# A nanobody against methylmalonyl-CoA mutase, swap by swap

The target is bacterial methylmalonyl-CoA mutase, a vitamin B12-dependent enzyme. The chain used here may be a single domain of it, and the nanobody's site is a mostly helical surface bordered by loops.

Target sequence: MEKTRVFIGLLGTDQHELGAVAVSRILRDAGFEVVYGGRFNIPEGIVKTAVEEDVDVIGLSCHSWEYLHYAPRLLELLKERNLKIPVMVGGSVITPGDTRDLRSMGVAAAFGPSATPEEIVGAIHRIAKKARSHKD

Starting nanobody: QVQLQESGGGSVQAGGSLRLSCVASGSTSLILTTDWYRQAPGKQRELVAGITSLGTKYYGDFVKGRFTISRDNAKNTVYLQMDSLKPEDTAVYYCAARVPVDSEYPARYWGHGTQVTVSS

The two are predicted to dock like this:
């Protein structure tokens, strides 16, 4: 019995955990296994955890400017290591313009503060299904 | 307070090349990212390429290896080398910079834009 594993974490010094905890609970209730990274994640550590825990999807909870450095760096590291783990980005600082930019850079899904639980779960199901087929 | 000035736009035939420059002045040490956007008439502005202050580069998905972003820190200048240009690359190209004004909402500063026209 294999559950889809989703990493959820906050970047750098971002300490606005309430959203990330709430999303993690929603995902667990929807049948996902959540690897909760908490605060103070940096891209190198996220990649290490994602490999060690066999993570299917990386989710970034973004409530400060630090995602401007860390999201591109994370994508760069995954590409350099030929890891096909999709990244999704969400949070209070993500505007509609930001969602378009993030997706254009290679983020698999991006969410502003108005995203519903149904939208998030649906996107993760689709993204995880695609990611698991690429691992094979 | 950051001011940005683009240059290097112009008209070229399809298959040609252009190099855009974005010179930054003011509080340039605070810049988190420098980005190129483009906007064609009647279309939404779209990300072309960007470079972080740490040197990480990223590109819009339509670029497909045709454009290269680079930076010369001594000149406070970010370049966009555009090769294999197509008529659909015709747009006004804008330089933008993201600068922290607080921990949550970095400000964005824009240049005035430079026109790129690619004829078939």
């Amino acid at each position: 019995m294999e559950k889809t594993r989703v990493f959820i974490g906050l970047l750098g010094t971002d300490q606005h955990e309430l959203g990330a905890v709430a999303v993690s609970r929603i995902l667990r209730d929807a049948g996902f296994e959540v690897v909760y990274g908490g605060r103070f994640n940096i891209p190198e550590g996220i990649v290490k955890t994602a490999v060690e825990e066999d993570v299917d999807v990386i989710g970034l909870s973004c409530h400060s400017w630090e995602y401007l450095h860390y999201a591109p760096r994370l994508l760069e590291l995954l590409k350099e290591r030929n890891l096909k783990i999709p990244v999704m980005v969400g949070g209070s600082v993500i505007t509609p313009g930001d969602t378009r930019d993030l997706r254009s850079m290679g983020v698999a899904a991006a969410f502003g503060p108005s995203a519903t639980p149904e939208e998030i779960v649906g996107a993760i199901h689709r993204i995880a299904k695609k990611a698991r087929s690429h691992k094979d | 307070q950051v001011q940005l000035q683009e240059s290097g736009g112009g008209s070229v035939q399809a298959g040609g090349s252009l190099r855009l420059s974005c010179v930054a002045s003011g509080s340039t040490s605070l810049i988190l990212t420098t980005d190129w956007y483009r906007q064609a008439p009647g279309k939404q502005r779209e990300l072309v390429a960007g470079i972080t202050s740490l040197g990480t580069k990223y590109y819009g998905d339509f670029v497909k290896g045709r454009f290269t972003i680079s930076r010369d820190n001594a000149k406070n200048t970010v370049y966009l080398q555009m090769d294999s240009l197509k008529p659909e690359d015709t747009a006004v190209y804008y330089c933008a910079a993201r600068v922290p004004v607080d921990s949550e909402y970095p400000a964005r500063y824009w240049g005035h834009g430079t026109q790129v026209t690619v004829s078939s």

One helical stretch of the target presents W65, L68, H69, P72 and E76, and another presents D98, D101, S104 and M105. Its loops add H16, H63, S64, S92 and V93. The nanobody meets this surface with its three binding loops, CDR1 to CDR3, and part of its framework.

All structures and outcomes here come from computation, not measurement. Each round tests a swap on the working design, meaning the best sequence so far.

## CDR2 and CDR3 at the edges of the site

Round 1 makes the swap Y58→T in CDR2, where the tyrosine rests against the target's P72 and M105. Predicted affinity falls sharply, and the model can no longer place the nanobody reliably. Threonine is probably too short to bridge the two helical stretches as the ring does, so Y58 stays.

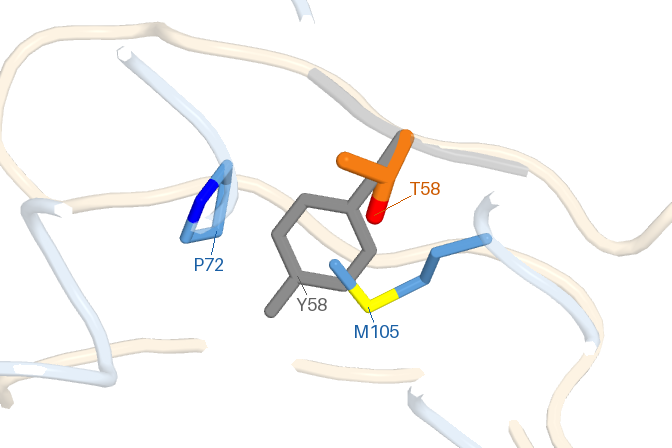
Y58→T overlaid on the earlier pose near target P72 and M105, with the old side chain gray, the new one orange and target residues blue. Throughout, dashed lines are the polar contacts of just the one model drawn; some don't hold up in repeat predictions, and the text doesn't count them.

Round 2 tries E104→I in CDR3, replacing a glutamate that hydrogen-bonds to target H16. The prediction is essentially unchanged. In place of that bond, the isoleucine's backbone bonds to the backbone of target W65. One contact may simply offset the other, and the working design keeps E104.

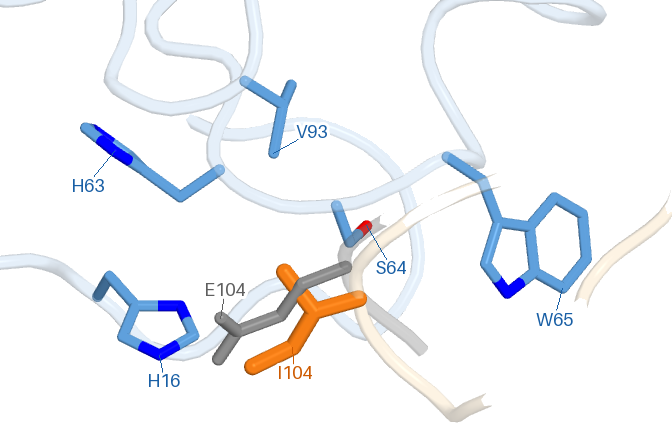
E104→I among target H16, H63, S64, W65 and V93.

## The helical face from W65 to P72

In round 3 the swap is T33→Y, at a CDR1 threonine that only grazes target L68. The variant comes out far behind in the prediction, with no dependable binding arrangement. A light contact need not mean spare room, and the tyrosine ring may be too large for the gap. The swap is dropped.

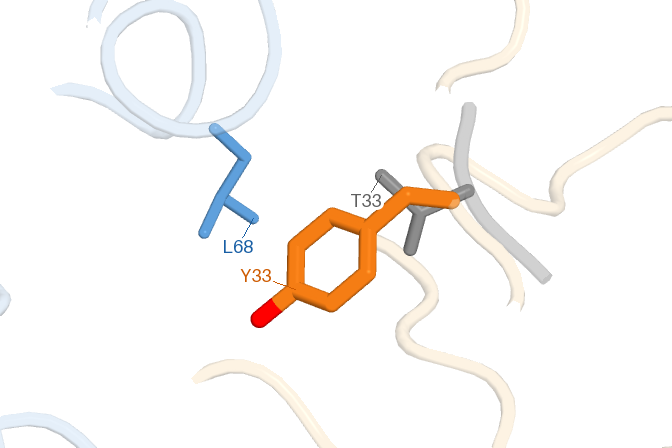
T33→Y beside target L68.

Round 4 returns to the tyrosine lying on target P72 and M105, with Y58→M. The modelled interaction gets much weaker and the nanobody's placement becomes uncertain, so tyrosine remains. Methionine is long and hydrophobic, which suggests that this position needs more than greasiness, perhaps a broad, rigid ring.

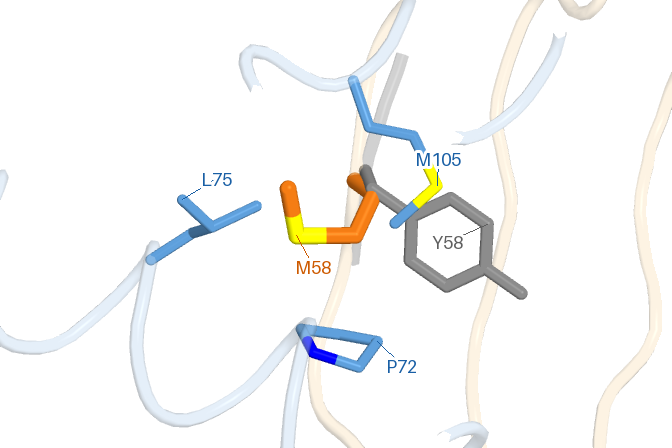
Y58→M with target P72, L75 and M105.

Round 5 tests L32→Y in CDR1. The leucine sits against target W65 and H69, and its backbone hydrogen-bonds to H69. This swap is predicted to impair binding severely and is discarded. There is no trustworthy complex to inspect, but a tyrosine could well crowd the target's two rings.

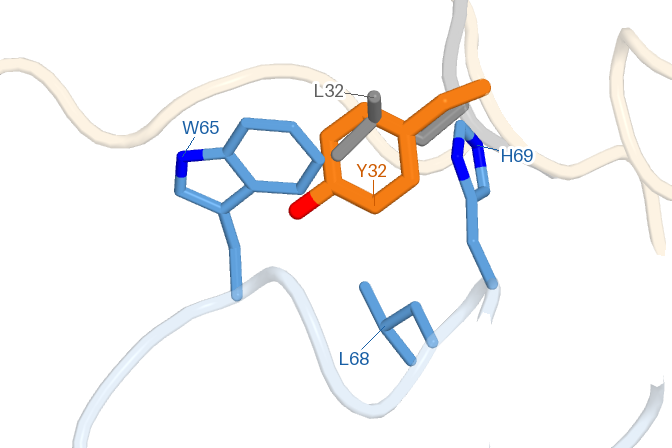
L32→Y superimposed on the earlier pose, near target W65, L68 and H69.

Round 6 brings L54→D to CDR2, where the leucine leans on target H69. Predicted affinity falls steeply, and no convincing complex emerges. Aspartate gives up nonpolar contact and adds a charge that may be costly to shield from water. L54 is retained.

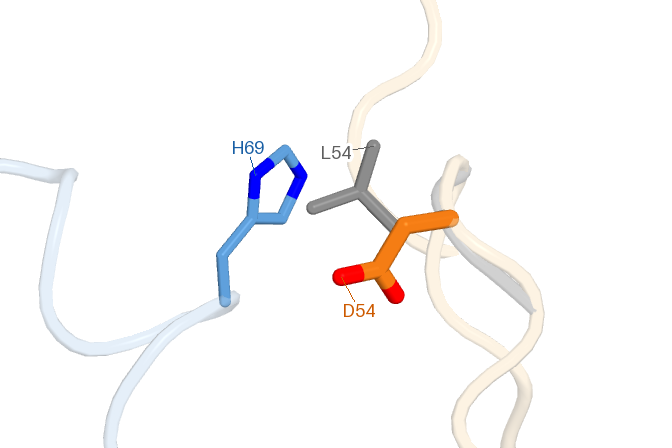
L54→D placed on the earlier pose next to target H69.

In round 7, L32→V replaces the leucine that contacts target W65 and H69. The variant comes out ahead in the prediction and becomes the working design. Valine nestles against target L68 as well as W65 and H69. Its backbone bond to H69 is gone, however, as are the contacts that binder T52 and S53 make with that histidine. Taken with the tyrosine result, this suggests that a compact hydrophobic side chain fits the patch well enough to outweigh those losses.

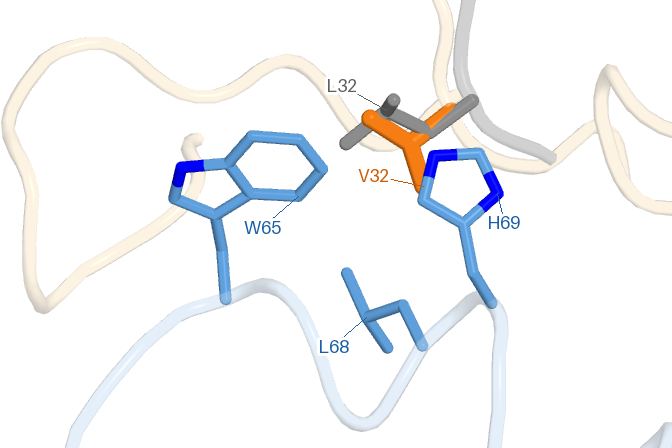
L32→V with target W65, L68 and H69.

Round 8 applies L54→S to the CDR2 leucine, which still lies against target H69. The modelled interaction gets far weaker, leaving the binding geometry unresolved, and leucine stays. Serine is uncharged, so charge alone is unlikely to explain the trouble at this position. This working design seems to depend on the leucine's hold on H69.

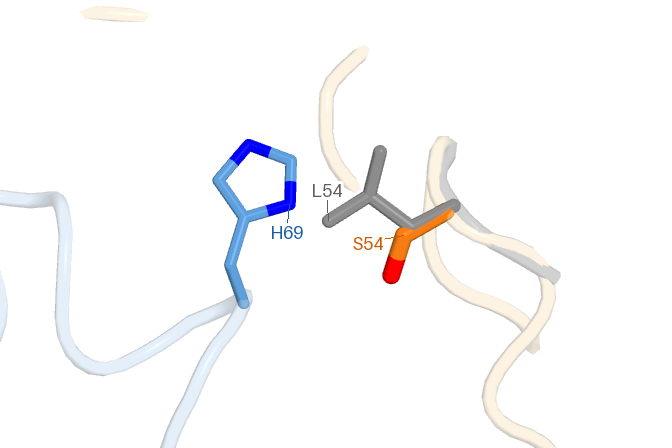
L54→S overlaid on the earlier pose beside target H69.

## Around W65, L68 and the neighbouring loops

Round 9 introduces P106→E in CDR3, where the proline presses on target W65 and L68. The variant finishes far behind in the prediction and is set aside. The model finds no reliable placement, plausibly because a long, charged side chain is ill suited to this nonpolar patch.

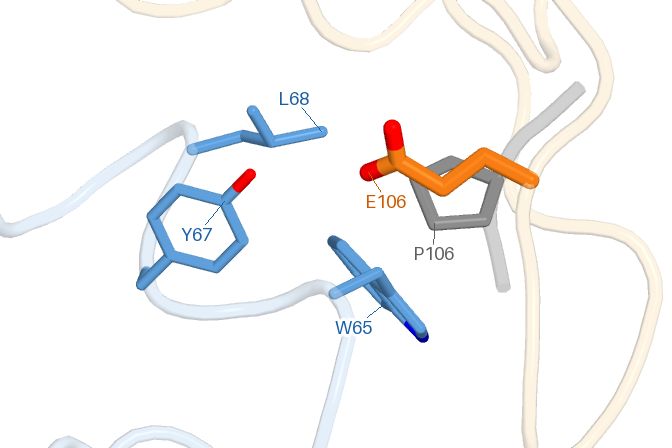
P106→E set on the earlier pose, with target W65, Y67 and L68.

Round 10 makes the swap E104→R. In the current working design, this glutamate only brushes target H16, H63, S64, W65 and V93. Predicted affinity rises, and R104 is carried forward with V32. Its backbone hydrogen-bonds to the backbone of target W65. Isoleucine makes the same bond without a gain, though in an earlier design, so arginine's positive charge or polar tip probably contributes too.

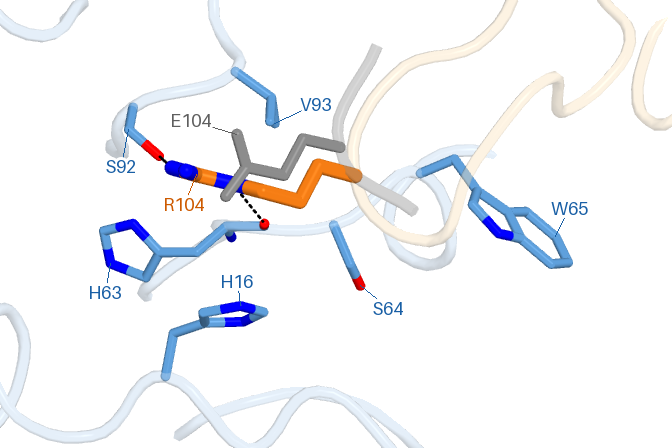
E104→R among target H16, H63, S64, W65, S92 and V93.

Round 11 tries P106→L at the proline touching target W65 and L68. The swap is predicted to impair binding and is not kept. Leucine holds on to W65 but loses L68. Farther away, binder T56 loses its hydrogen bond to target E76, while binder D61 settles against target S104. These distant changes suggest that the bulkier side chain tilts the whole nanobody.

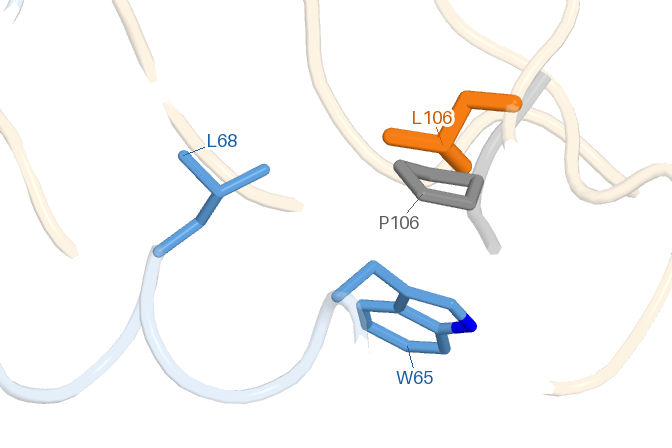
P106→L beside target W65 and L68.

In round 12, T52→L changes a CDR2 threonine that rests on target P72. The modelled interaction gets much weaker. Leucine contacts target H69 in place of P72, and binder V32 loses its packing against both L68 and H69. The larger residue appears to lever CDR1 away from the helix, so the working design keeps T52.

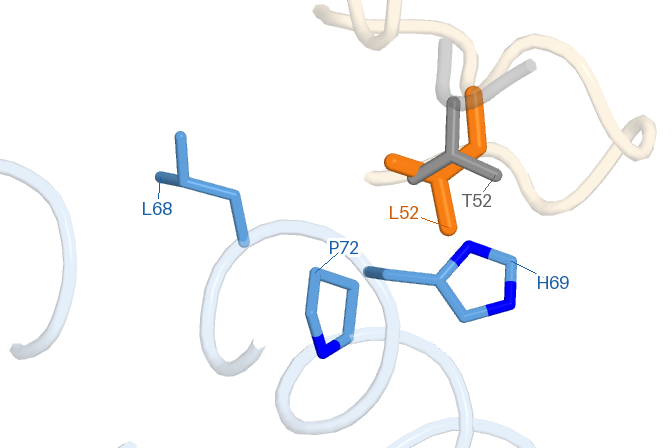
T52→L with target L68, H69 and P72.

## CDR3 between D98 and W65

Round 13 tests R108→G, at a CDR3 arginine that forms a salt bridge with target D98. Predicted affinity falls a long way, and the complex cannot be modelled with any certainty. Losing the charge pair is the likely cause, although glycine may also loosen the loop. R108 stays.

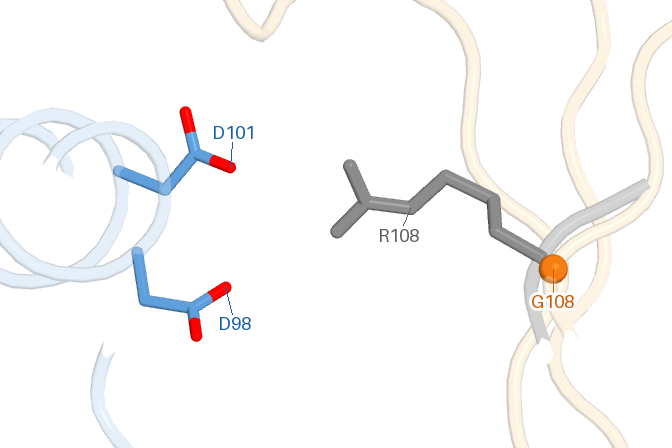
R108→G superimposed on the earlier pose, near target D98 and D101.

Round 14 applies R104→M to the arginine whose backbone bonds to target W65. The variant comes out behind in the prediction, so arginine remains. Methionine keeps the same backbone bond, and the contacts therefore do not explain the difference. With the isoleucine and glutamate results, it hints that a positive, hydrogen-bonding tip matters more than length alone.

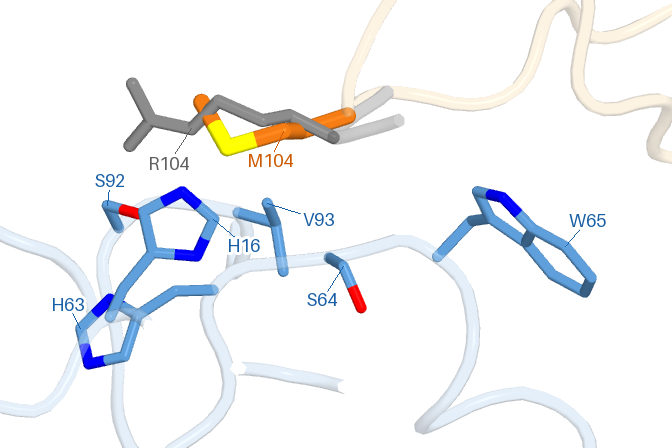
R104→M among target H16, H63, S64, W65, S92 and V93.

Round 15 revisits the salt-bridge partner of target D98 with R108→Y. This is predicted to impair binding greatly, and the swap is rejected. No dependable structure results, but since a large neutral residue fares as badly as glycine, the position probably needs positive charge facing the target's aspartates.

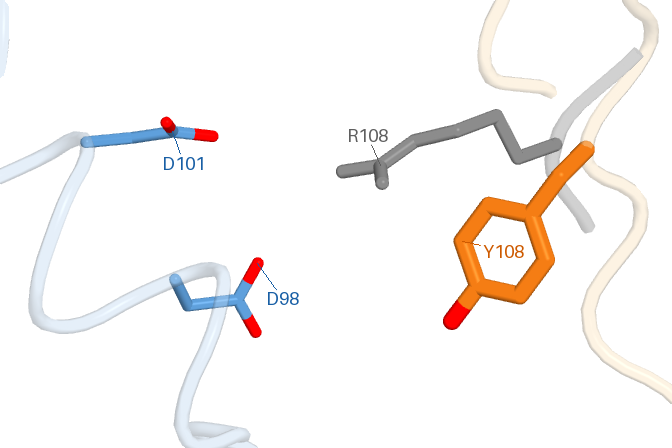
R108→Y overlaid on the earlier pose, with target D98 and D101.

## Contacts along the helix: P72, L68 and H69

In round 16 the swap is Y58→E, at the ring spanning target P72 and M105. The modelled interaction gets far weaker, with no settled placement for the nanobody. A carboxylate is presumably a poor partner for proline and methionine. Tyrosine stays, having outperformed small polar, flexible hydrophobic and acidic replacements.

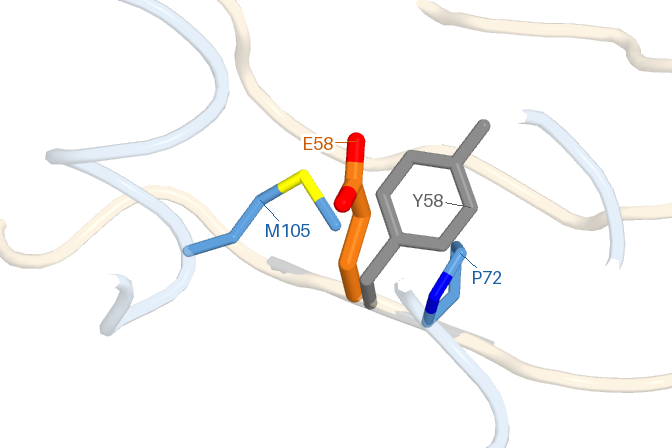
Y58→E placed on the earlier pose beside target P72 and M105.

Round 17 makes the swap P106→S, again at the proline against target W65 and L68. Predicted affinity rises, and S106 joins the working design. Serine itself hardly reaches those two residues. Elsewhere, however, binder S53 regains its hydrogen bond to target H69, and the backbone of binder D102 forms one with target W65. A small residue free of proline's ring may let the loop settle in a way that the larger leucine and glutamate do not.

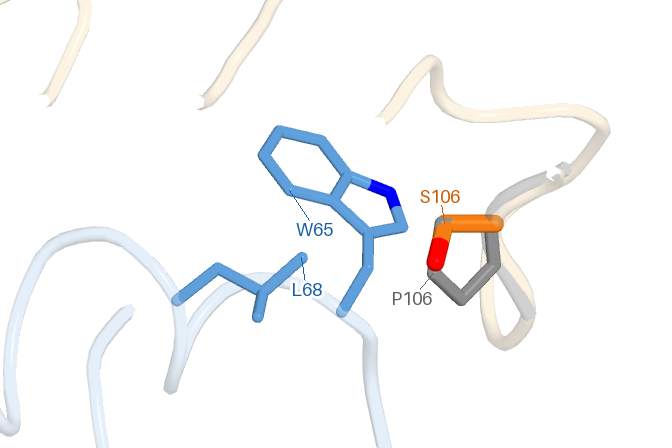
P106→S with target W65 and L68.

Round 18 tries L54→S on this updated design, where the leucine still leans on target H69. Predicted affinity holds about level, and L54 is kept. Serine makes only glancing contact with H69, and binder S53 loses its bond to that residue. The same swap is very costly in round 8, so the later CDR3 swaps may have made the interface less reliant on this leucine.

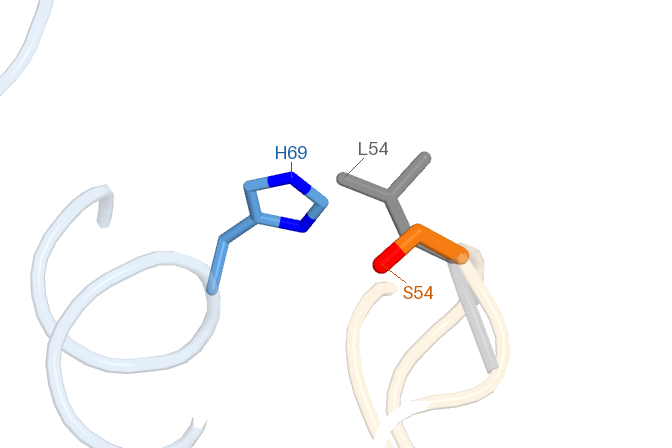
L54→S next to target H69.

## The interface as a whole

The best design overall carries L32→V, E104→R and P106→S. It comes out far ahead of the starting nanobody in the prediction, and its interface is modelled with confidence.

Final nanobody: QVQLQESGGGSVQAGGSLRLSCVASGSTSLIVTTDWYRQAPGKQRELVAGITSLGTKYYGDFVKGRFTISRDNAKNTVYLQMDSLKPEDTAVYYCAARVPVDSRYSARYWGHGTQVTVSS

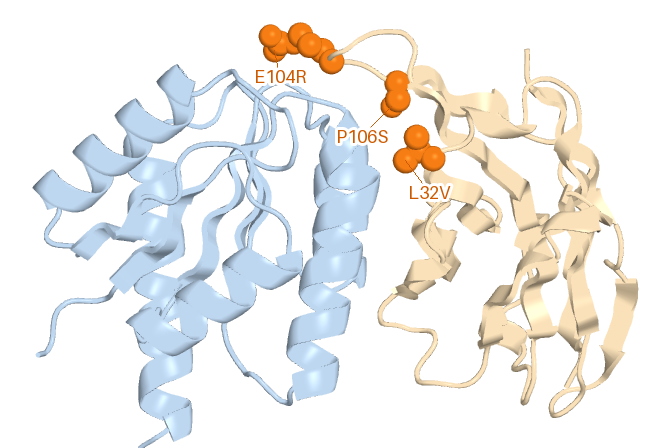
The final complex, with the target pale blue, the binder pale orange and the side chains that differ from the start shown as orange spheres.

Against the target's W65, L68 and H69, the predictions favor a compact hydrophobic residue at binder position 32. They also favor keeping the small threonines at 33 and 52, and tyrosine at 58 across target P72 and M105. Leucine is the safest choice at 54, although serine is tolerated in the final design.

In CDR3, the predictions favor arginine at 108 to pair with target D98, and a small serine at 106. They prefer arginine at 104 too, where in the final model it hydrogen-bonds to target S92 as well as the W65 backbone. Several untested residues also carry the modelled interface: binder R98 pairs with target D98, binder Y37 and L47 meet target D101, and binder T56 and D61 bond to target E76 and S104, respectively.

The changes to avoid, by these predictions, are extra bulk at binder positions 32, 33, 52 and 106, acidic side chains at 54, 58 and 106, and the loss of either the ring at 58 or the positive charge at 108.